The surface of C-reactive protein that this binder covers is a stretch of beta strands bordered by loops. The strands offer a mix of hydrophobic and polar side chains, while the loops carry many acidic residues and a few basic ones.

The target sequence: MEKLLCFLVLTSLSHAFGQTDMSRKAFVFPKESDTSYVSLKAPLTKPLKAFTVCLHFYTELSSTRGYSIFSYATKRQDNEILIFWSKDIGYSFTVGGSEILFEVPEVTVAPVHICTSWESASGIVEFWVDGKPRVRKSLKKGYTVGAEASIILGQEQDSFGGNFEGSQSLVGDIGNVNMWDFVLSPDEINTIYLGGPFSPNVLNWRALKYEVQGEVFTKPQLWP

The starting design, a helical minibinder of 91 residues: GLSPSERRAIARAIFRRIMSIDRRYYSSSLTASSVRSFLRSFLRGRSAKVQRKLRALYAYARLVNSGEEISDEDLRYLEYALKVVERYRRR

Folding the sequences together gives this model.
């Protein structure tokens, strides 16, 4: 009786903190949907003057249609940060509603690692695919990213926290989603890509706060 | 199910309806040049969100003229694009 009550209390306290170690796991979106997504919780208290987002994903959609990879909305801007794949073009990166493109002329079907960063002071965007950097571009110099965010995997937000379209949804796997409020160095990005140690301070896959809606599964990741 | 020729006819019909949302293009040939002109005019001054929804339409101009197979996903995109242009049409 006492041991069972102690376990129930400890379980309740652990649940109240709501963090999950998602190491070596991925979220699986098995089919096109306008109702399935994962909402991520970030402990942001002030606007961002810089960020880095790194993740892995795997899909067979790239030659078929576009899809959302990472969606971060605020009440003032539903595309505050967006990583998106555009069919026949490549990756689209958005900050503050403004977009730049990183063209990919030849599509391959394999798990992909992305790290992308932006800083307000210069507007410089870095976009790294499978540990290889693209030419730096500039976007929204002087802007600040709002902190009161709805962060969603599996869907693109056409309004804060909602208004999804299935034709933009992810079908496939996504994991190792990590975010920092500063720009990672090339050495840090290489370390992350090669499986070395790192400490995210906005989203941490090893201590993830999240909620699932619709048909989404957690499975072992399909990348090394 | 639909034959390849039926799929092509449906795809071209939907594409014609998309172009017809602007009176300047309702008689235009479905070519890459005319689609580019339509999209440039339609997307002028619109947000990156709207532009992203319609960006693939350039590739579909070539697809419907090619003889290549039209998939169910292709038809779904064309129907989606029609809804987007109807939603954002100018007065």
């Amino acid at each position: 009786m006492e041991k069972l009550l102690c376990f129930l209390v400890l379980t309740s306290l652990s649940h109240a903190f709501g963090q999950t170690d998602m190491s070596r796991k991925a979220f699986v979106f098995p089919k096109e949907s306008d109702t399935s997504y994962v909402s991520l919780k970030a402990p942001l208290t002030k606007p961002l003057k810089a960020f880095t987002v790194c993740l892995h994903f795997y899909t067979e959609l790239s030659s078929t249609r576009g899809y959302s990879i990472f969606s971060y909305a605020t009440k003032r801007q539903d595309n505050e940060i967006l990583i998106f794949w555009s069919k026949d073009i490549g990756y689209s990166f958005t900050v503050g509603g403004s977009e730049i493109l990183f063209e990919v002329p030849e599509v391959t079907v394999a798990p992909v690692h992305i790290c992308t960063s932006w800083e307000s002071a210069s507007g410089i965007v870095e976009f790294w695919v499978d540990g290889k950097p693209r030419v730096r571009k500039s976007l929204k110099k002087g802007y600040t990213v709002g902190a009161e965010a709805s962060i969603i995997l599996g869907q693109e937000q056409d309004s804060f926290g909602g208004n999804f379209e299935g034709s933009q949804s992810l079908v496939g796997d996504i994991g190792n989603v990590n975010m920092w409020d500063f720009v990672l160095s090339p050495d840090e990005i290489n370390t992350i890509y090669l499986g070395g140690p790192f400490s995210p301070n906005v989203l941490n896959w090893r201590a993830l706060k999240y909620e699932v809606q619709g048909e989404v599964f957690t499975k072992p990741q399909l990348w090394p | 199910g639909l034959s390849p020729s039926e799929r092509r006819a449906i795809a071209r019909a939907i594409f014609r309806r998309i172009m017809s949302i602007d009176r300047r293009y309702y008689s235009s040939s479905l070519t890459a040049s005319s689609v580019r002109s339509f999209l440039r005019s339609f997307l002028r001054g619109r947000s990156a969100k709207v532009q992203r929804k319609l960006r693939a339409l350039y590739a579909y101009a070539r697809l419907v003229n090619s003889g290549e197979e039209i998939s169910d996903e292709d038809l779904r995109y064309l129907e989606y694009a029609l809804k987007v242009v109807e939603r954002y049409r100018r007065r």

Every structure and outcome here comes from computation, and none has been confirmed by experiment. Each step makes several substitutions in the reference, the best design so far, and they are carried forward only if the variant outperforms it.

We begin with R to K at position 52, R to Q at position 55 and Y to F at position 60, which give a predicted affinity loss. All lie in the binder's third helix. Neither design can be placed on the target with confidence, so contacts cannot explain the difference.

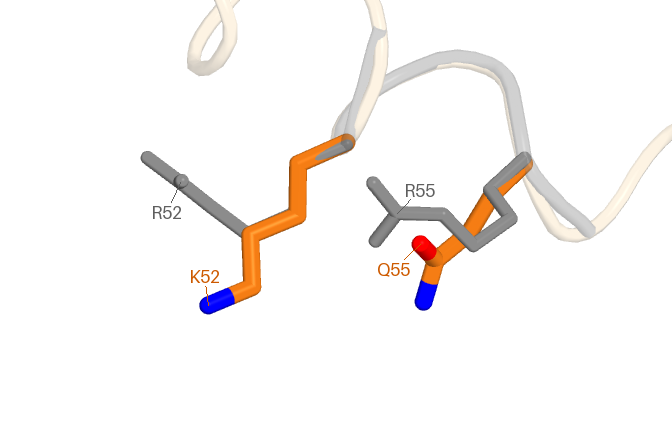
R to K at 52 and R to Q at 55, with the old binder laid onto the new pose and no target residue near enough to draw; close-ups show old side chains in gray, new ones in orange and target residues in blue. In every panel, a dashed line is a polar contact in that particular model; the description keeps to bonds found in a majority of the models.

Next come A to R at position 13, L to M at position 63 and Y to W at position 80. Against the reference, predicted binding is far stronger. A well-defined pose appears, with the binder's W80, in helix 4, hydrogen bonding to target E165 and resting against E165, S167 and Q168. Tryptophan's broad ring and NH donor seem suited to this polar loop. The binder's R13 and M63 make no consistent target contact, but could help indirectly. All three are carried forward.

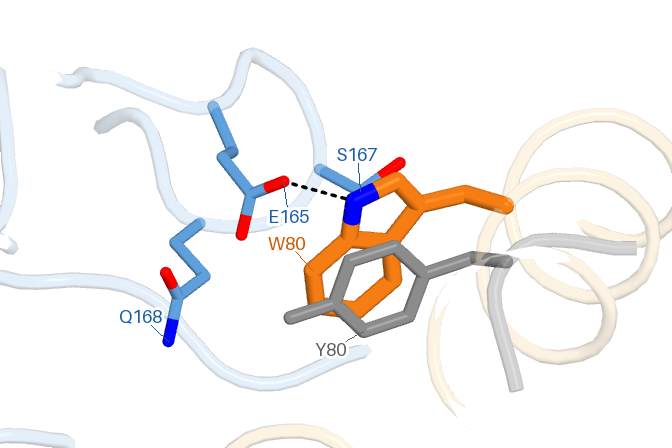
Y to W at 80, with target E165, S167 and Q168.

After R to Q at position 55, A to M at position 59 and R to L at position 62, the modelled interface is plausibly far less stable. In the reference, the binder's R55 pairs with target E99, hydrogen bonds to S86 and lies against I89. Binder A59 nestles against target K87 and D88, and binder R62 pairs with D88. Lost charges and added bulk could both explain why the pose becomes uncertain.

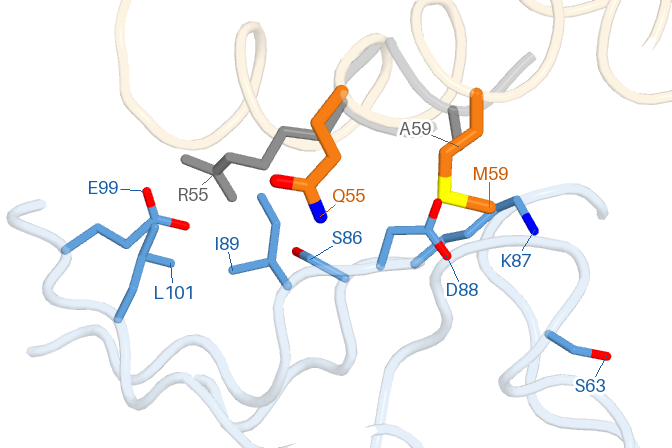
R to Q at 55 and A to M at 59, overlaid on the reference pose near target S86, K87, D88 and E99.

The variant with R to E at position 55, R to Q at position 62 and W to H at position 80 shows a large predicted affinity loss. It has no reliable pose. Glutamate would put a negative charge beside target E99, glutamine cannot form a salt bridge with target D88, and histidine offers less surface than tryptophan.

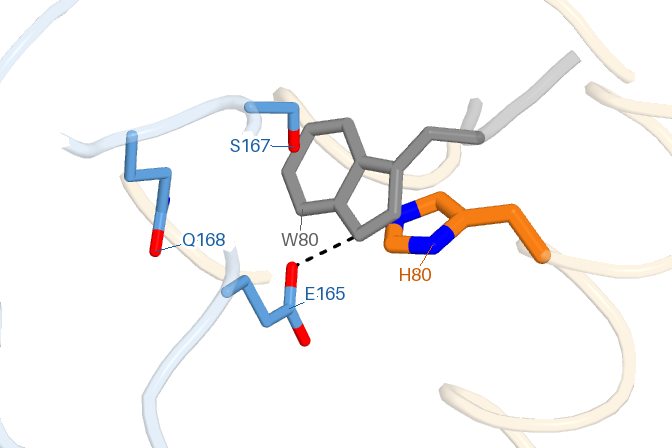
W to H at 80, with target E165, S167 and Q168.

With Y to L at position 60, Y to F at position 77 and W to R at position 80, predicted binding is far weaker than the reference's. The binder's Y60 had hydrogen bonded to the backbone of target T64 and leaned on K87, while binder Y77 only grazed target R65 and S167. Arginine might complement target E165, but lacks tryptophan's broad ring, and the pose is lost.

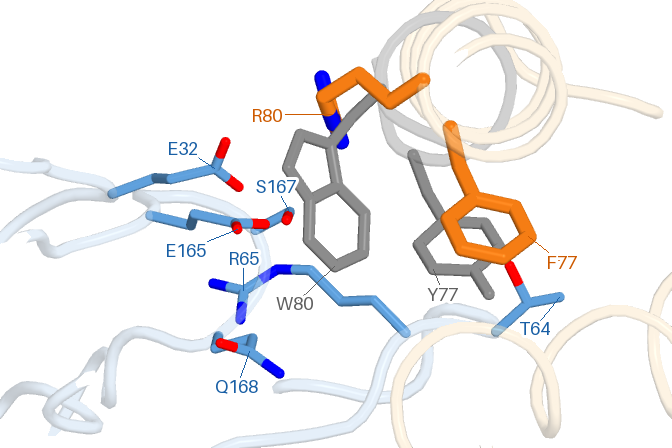
W to R at 80 and Y to F at 77, near target R65, E165, S167 and Q168.

Following A to V at position 48, R to F at position 52 and R to L at position 76, the computed interface looks much less stable. The binder's R52 had lain across target L82 and F84, hydrogen bonded to T94 and formed salt bridges with E99 and E156. Phenylalanine could imitate only the packing. Binder R76's pairing with target E32 also goes, and valine may crowd target E99, which binder A48 touched.

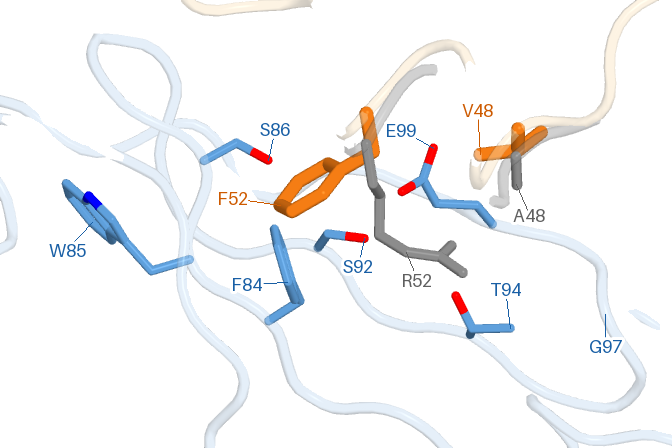
R to F at 52 and A to V at 48, overlaid on the reference pose near target F84, T94 and E99.

Combining R to G at position 52, Y to F at position 60 and Y to F at position 77 brings a steep drop in predicted affinity. No dependable pose remains. Glycine removes the side chain that spanned the target's strands and tends to loosen a helix, making it a likelier cause than the missing tyrosine hydroxyls.

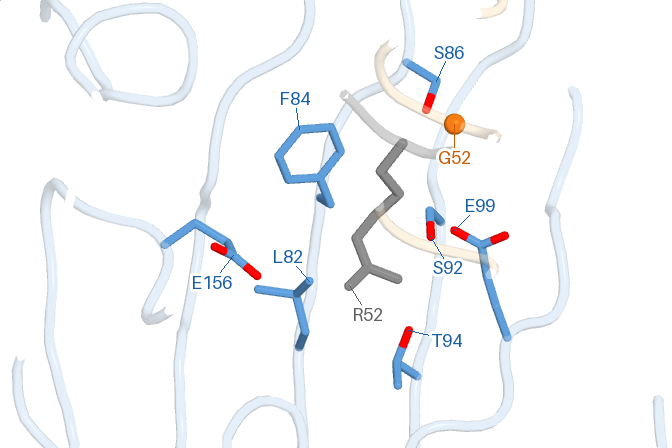
R to G at 52, overlaid on the reference pose near target L82, F84, E99 and E156.

Now take Y to K at position 26, Y to L at position 60 and E to L at position 73. Compared with the reference, predicted binding is stronger. The binder's E73, in helix 4, had paired with target R65 and hydrogen bonded to T64, but sat close to the like-charged E32. Leucine keeps only the packing on T64, so relief of repulsion may outweigh the lost bonds. Binder R62 also no longer sits near the positive target K87.

Neither K26, in a binder loop, nor binder L60 touches the target consistently, so the old tyrosine's contacts at 60 appear dispensable here. All three substitutions enter the reference, with the credit shared.

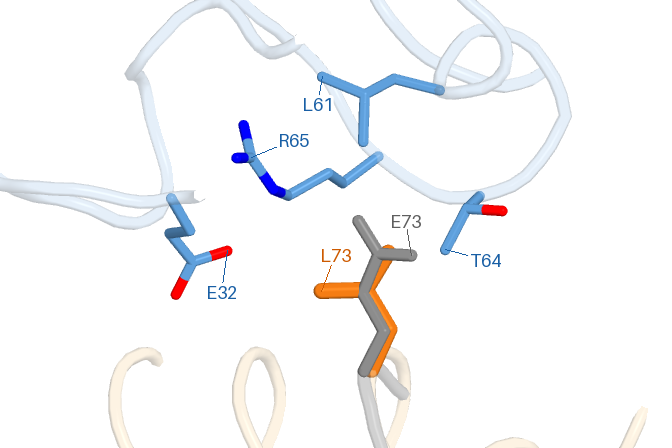
E to L at 73, with target E32, L61, T64 and R65.

The interface after K to L at position 53, A to S at position 56 and A to K at position 59 is predicted to be far less stable. The binder's K53 had formed salt bridges with target D158 and E165 and a hydrogen bond with Q168, all impossible for leucine. Both alanines sat against target K87, where a new lysine may add crowding and repulsion.

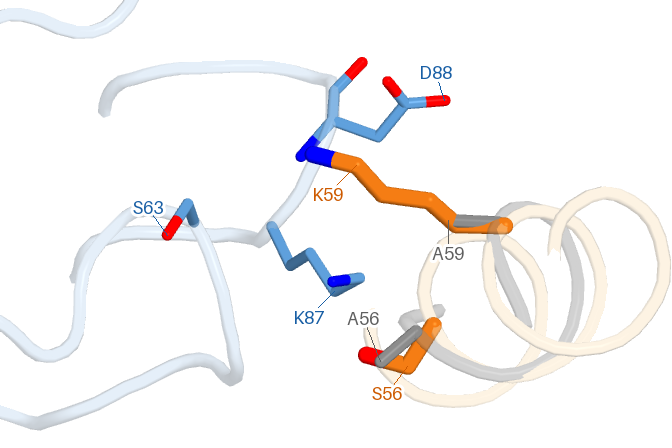
A to K at 59 and A to S at 56, overlaid on the reference pose near target S63, K87 and D88.

Substituting R to A at position 52, K to R at position 53 and R to N at position 76 yields a large predicted affinity loss. Position 53 stays positive, but alanine cannot reach target E99 and E156 as arginine did, and asparagine gives up the salt bridge to target E32. Those losses could mask any merit in the new arginine.

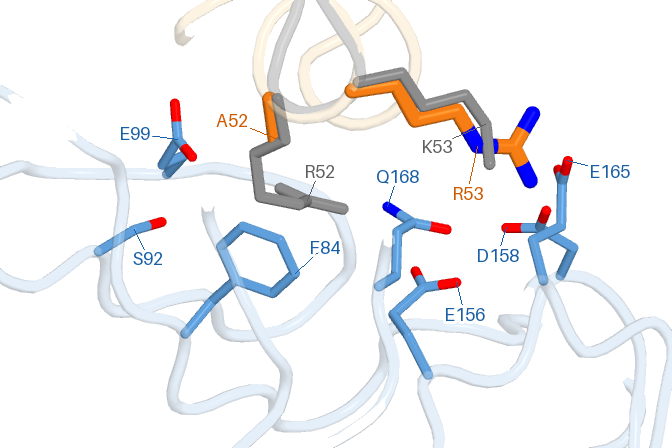
R to A at 52 and K to R at 53, overlaid on the reference pose near target E99, E156, D158 and E165.

For A to I at position 59, R to W at position 62 and W to N at position 80, modelled binding falls far below the reference's. The variant cannot be placed confidently. It puts bulk beside target D88, removes that residue's charged partner and probably leaves the target loop around S167 less covered.

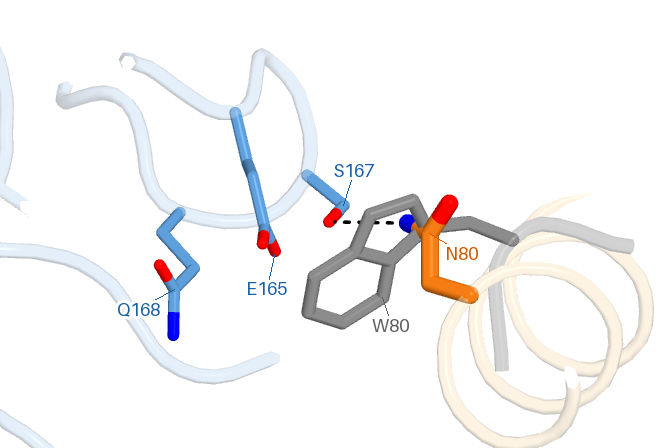
W to N at 80, with target E165, S167 and Q168.

With A to I at position 48, R to K at position 52 and W to R at position 80, the predicted interface is much less stable. Lysine preserves the charge facing target E99 and E156, but lacks arginine's flat, multi-donor tip. Shape may therefore matter, although isoleucine's bulk or the missing tryptophan could equally be responsible.

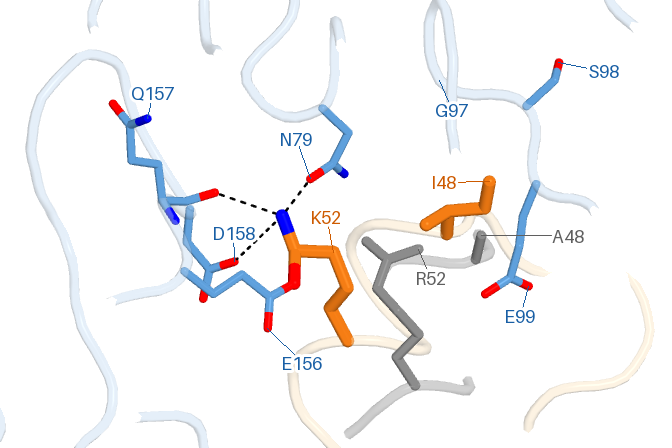
R to K at 52 and A to I at 48, near target G97, E99, E156 and D158.

The variant carrying R to W at position 55, D to E at position 74 and Y to F at position 77 loses heavily in predicted affinity. The binder's D74 only brushed target T64 and K87, and binder Y77 was similarly peripheral. Suspicion falls on position 55, where tryptophan cannot replace the salt bridge to target E99.

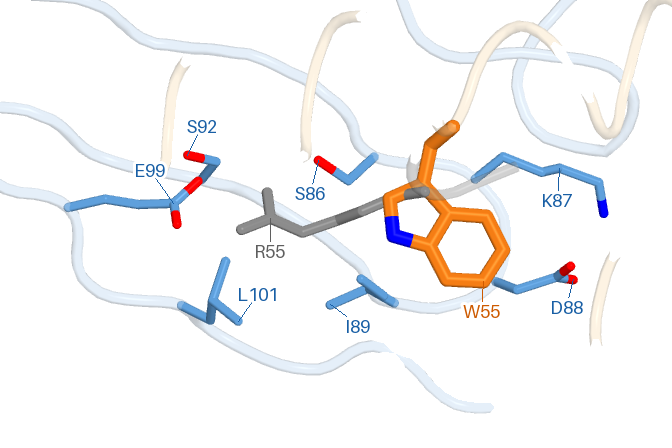
R to W at 55, near target S86, I89 and E99.

Set against the reference, R to K at position 52, R to V at position 76 and Y to F at position 77 make predicted binding far weaker. The binder's W80 remains, yet the pose is still uncertain. Lysine may fit the target's strands less well than arginine, and valine cannot pair with target E32.

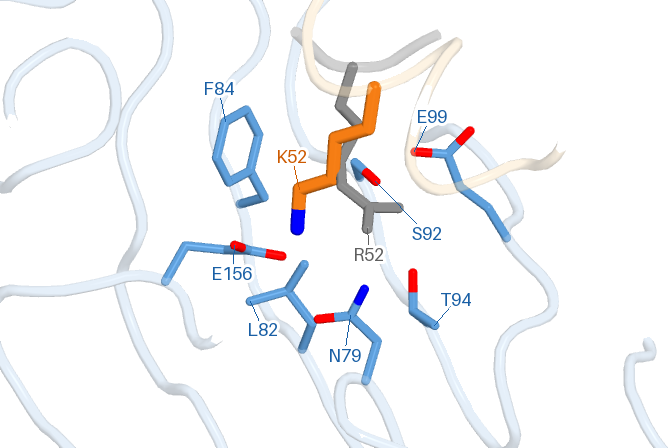
R to K at 52, overlaid on the reference pose near target L82, F84, T94 and E99.

After A to Q at position 48, R to H at position 55 and A to N at position 59, the modelled interface is plausibly much less stable. Histidine is shorter than arginine and mostly neutral, so probably a poor partner for target E99. Both alanines also grow where the helix lay close against the target.

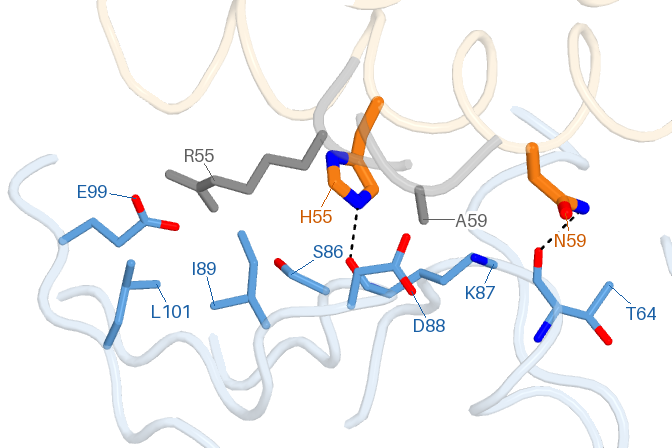
R to H at 55 and A to N at 59, near target S86, K87, D88 and E99.

Making R to M at position 55, D to I at position 74 and Y to F at position 77 produces a large predicted affinity loss. Methionine might still pack on target I89, but cannot reproduce arginine's bonds to S86 and E99. The binder's F77 recurs in several losing variants without being tested alone, so it may contribute too.

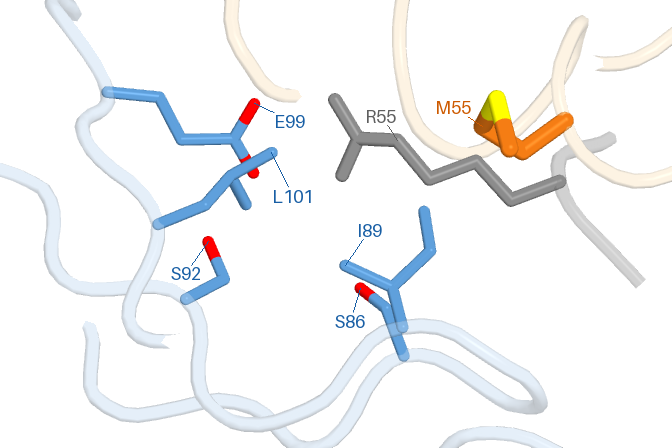
R to M at 55, near target S86, I89 and E99.

The best design overall keeps R13, K26, L60, M63, L73 and W80, and has a confidently modelled interface with far stronger predicted binding than the start.

Its sequence: GLSPSERRAIARRIFRRIMSIDRRYKSSSLTASSVRSFLRSFLRGRSAKVQRKLRALYALARMVNSGEEISDLDLRYLEWALKVVERYRRR

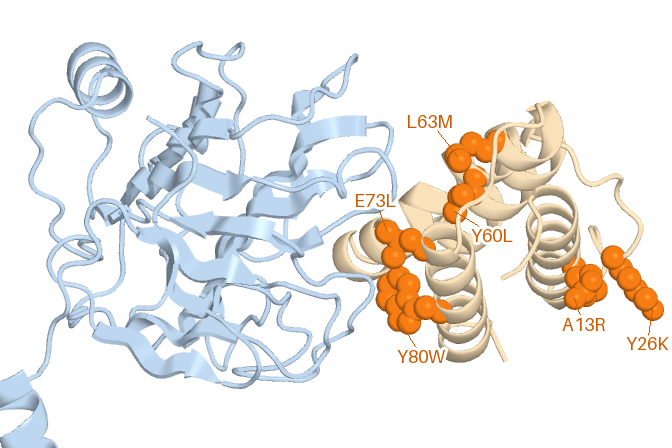
The final complex, with the target in pale blue, the binder in pale orange and side chains that differ from the start as orange spheres.

For this target, the predictions favor long, positive side chains facing its acidic residues. On helix 3, the binder's R52 and R55 combine packing on the strands with salt bridges to target E99. Binder K49, K53 and R62 reach target D78, D158 and D88 respectively, and alanines at 48, 56 and 59 appear to let the helix sit close. On helix 4, the favored arrangement is tryptophan at 80 against the target's E165 loop, arginines at 76 and 87 pairing with target E32 and E165, and a neutral leucine at 73.

Since substitutions always came in groups, each preference is an inference. Together, the predictions argue against removing the interface's positive charges, enlarging those alanines, replacing the tryptophan or placing an acid beside the target's own.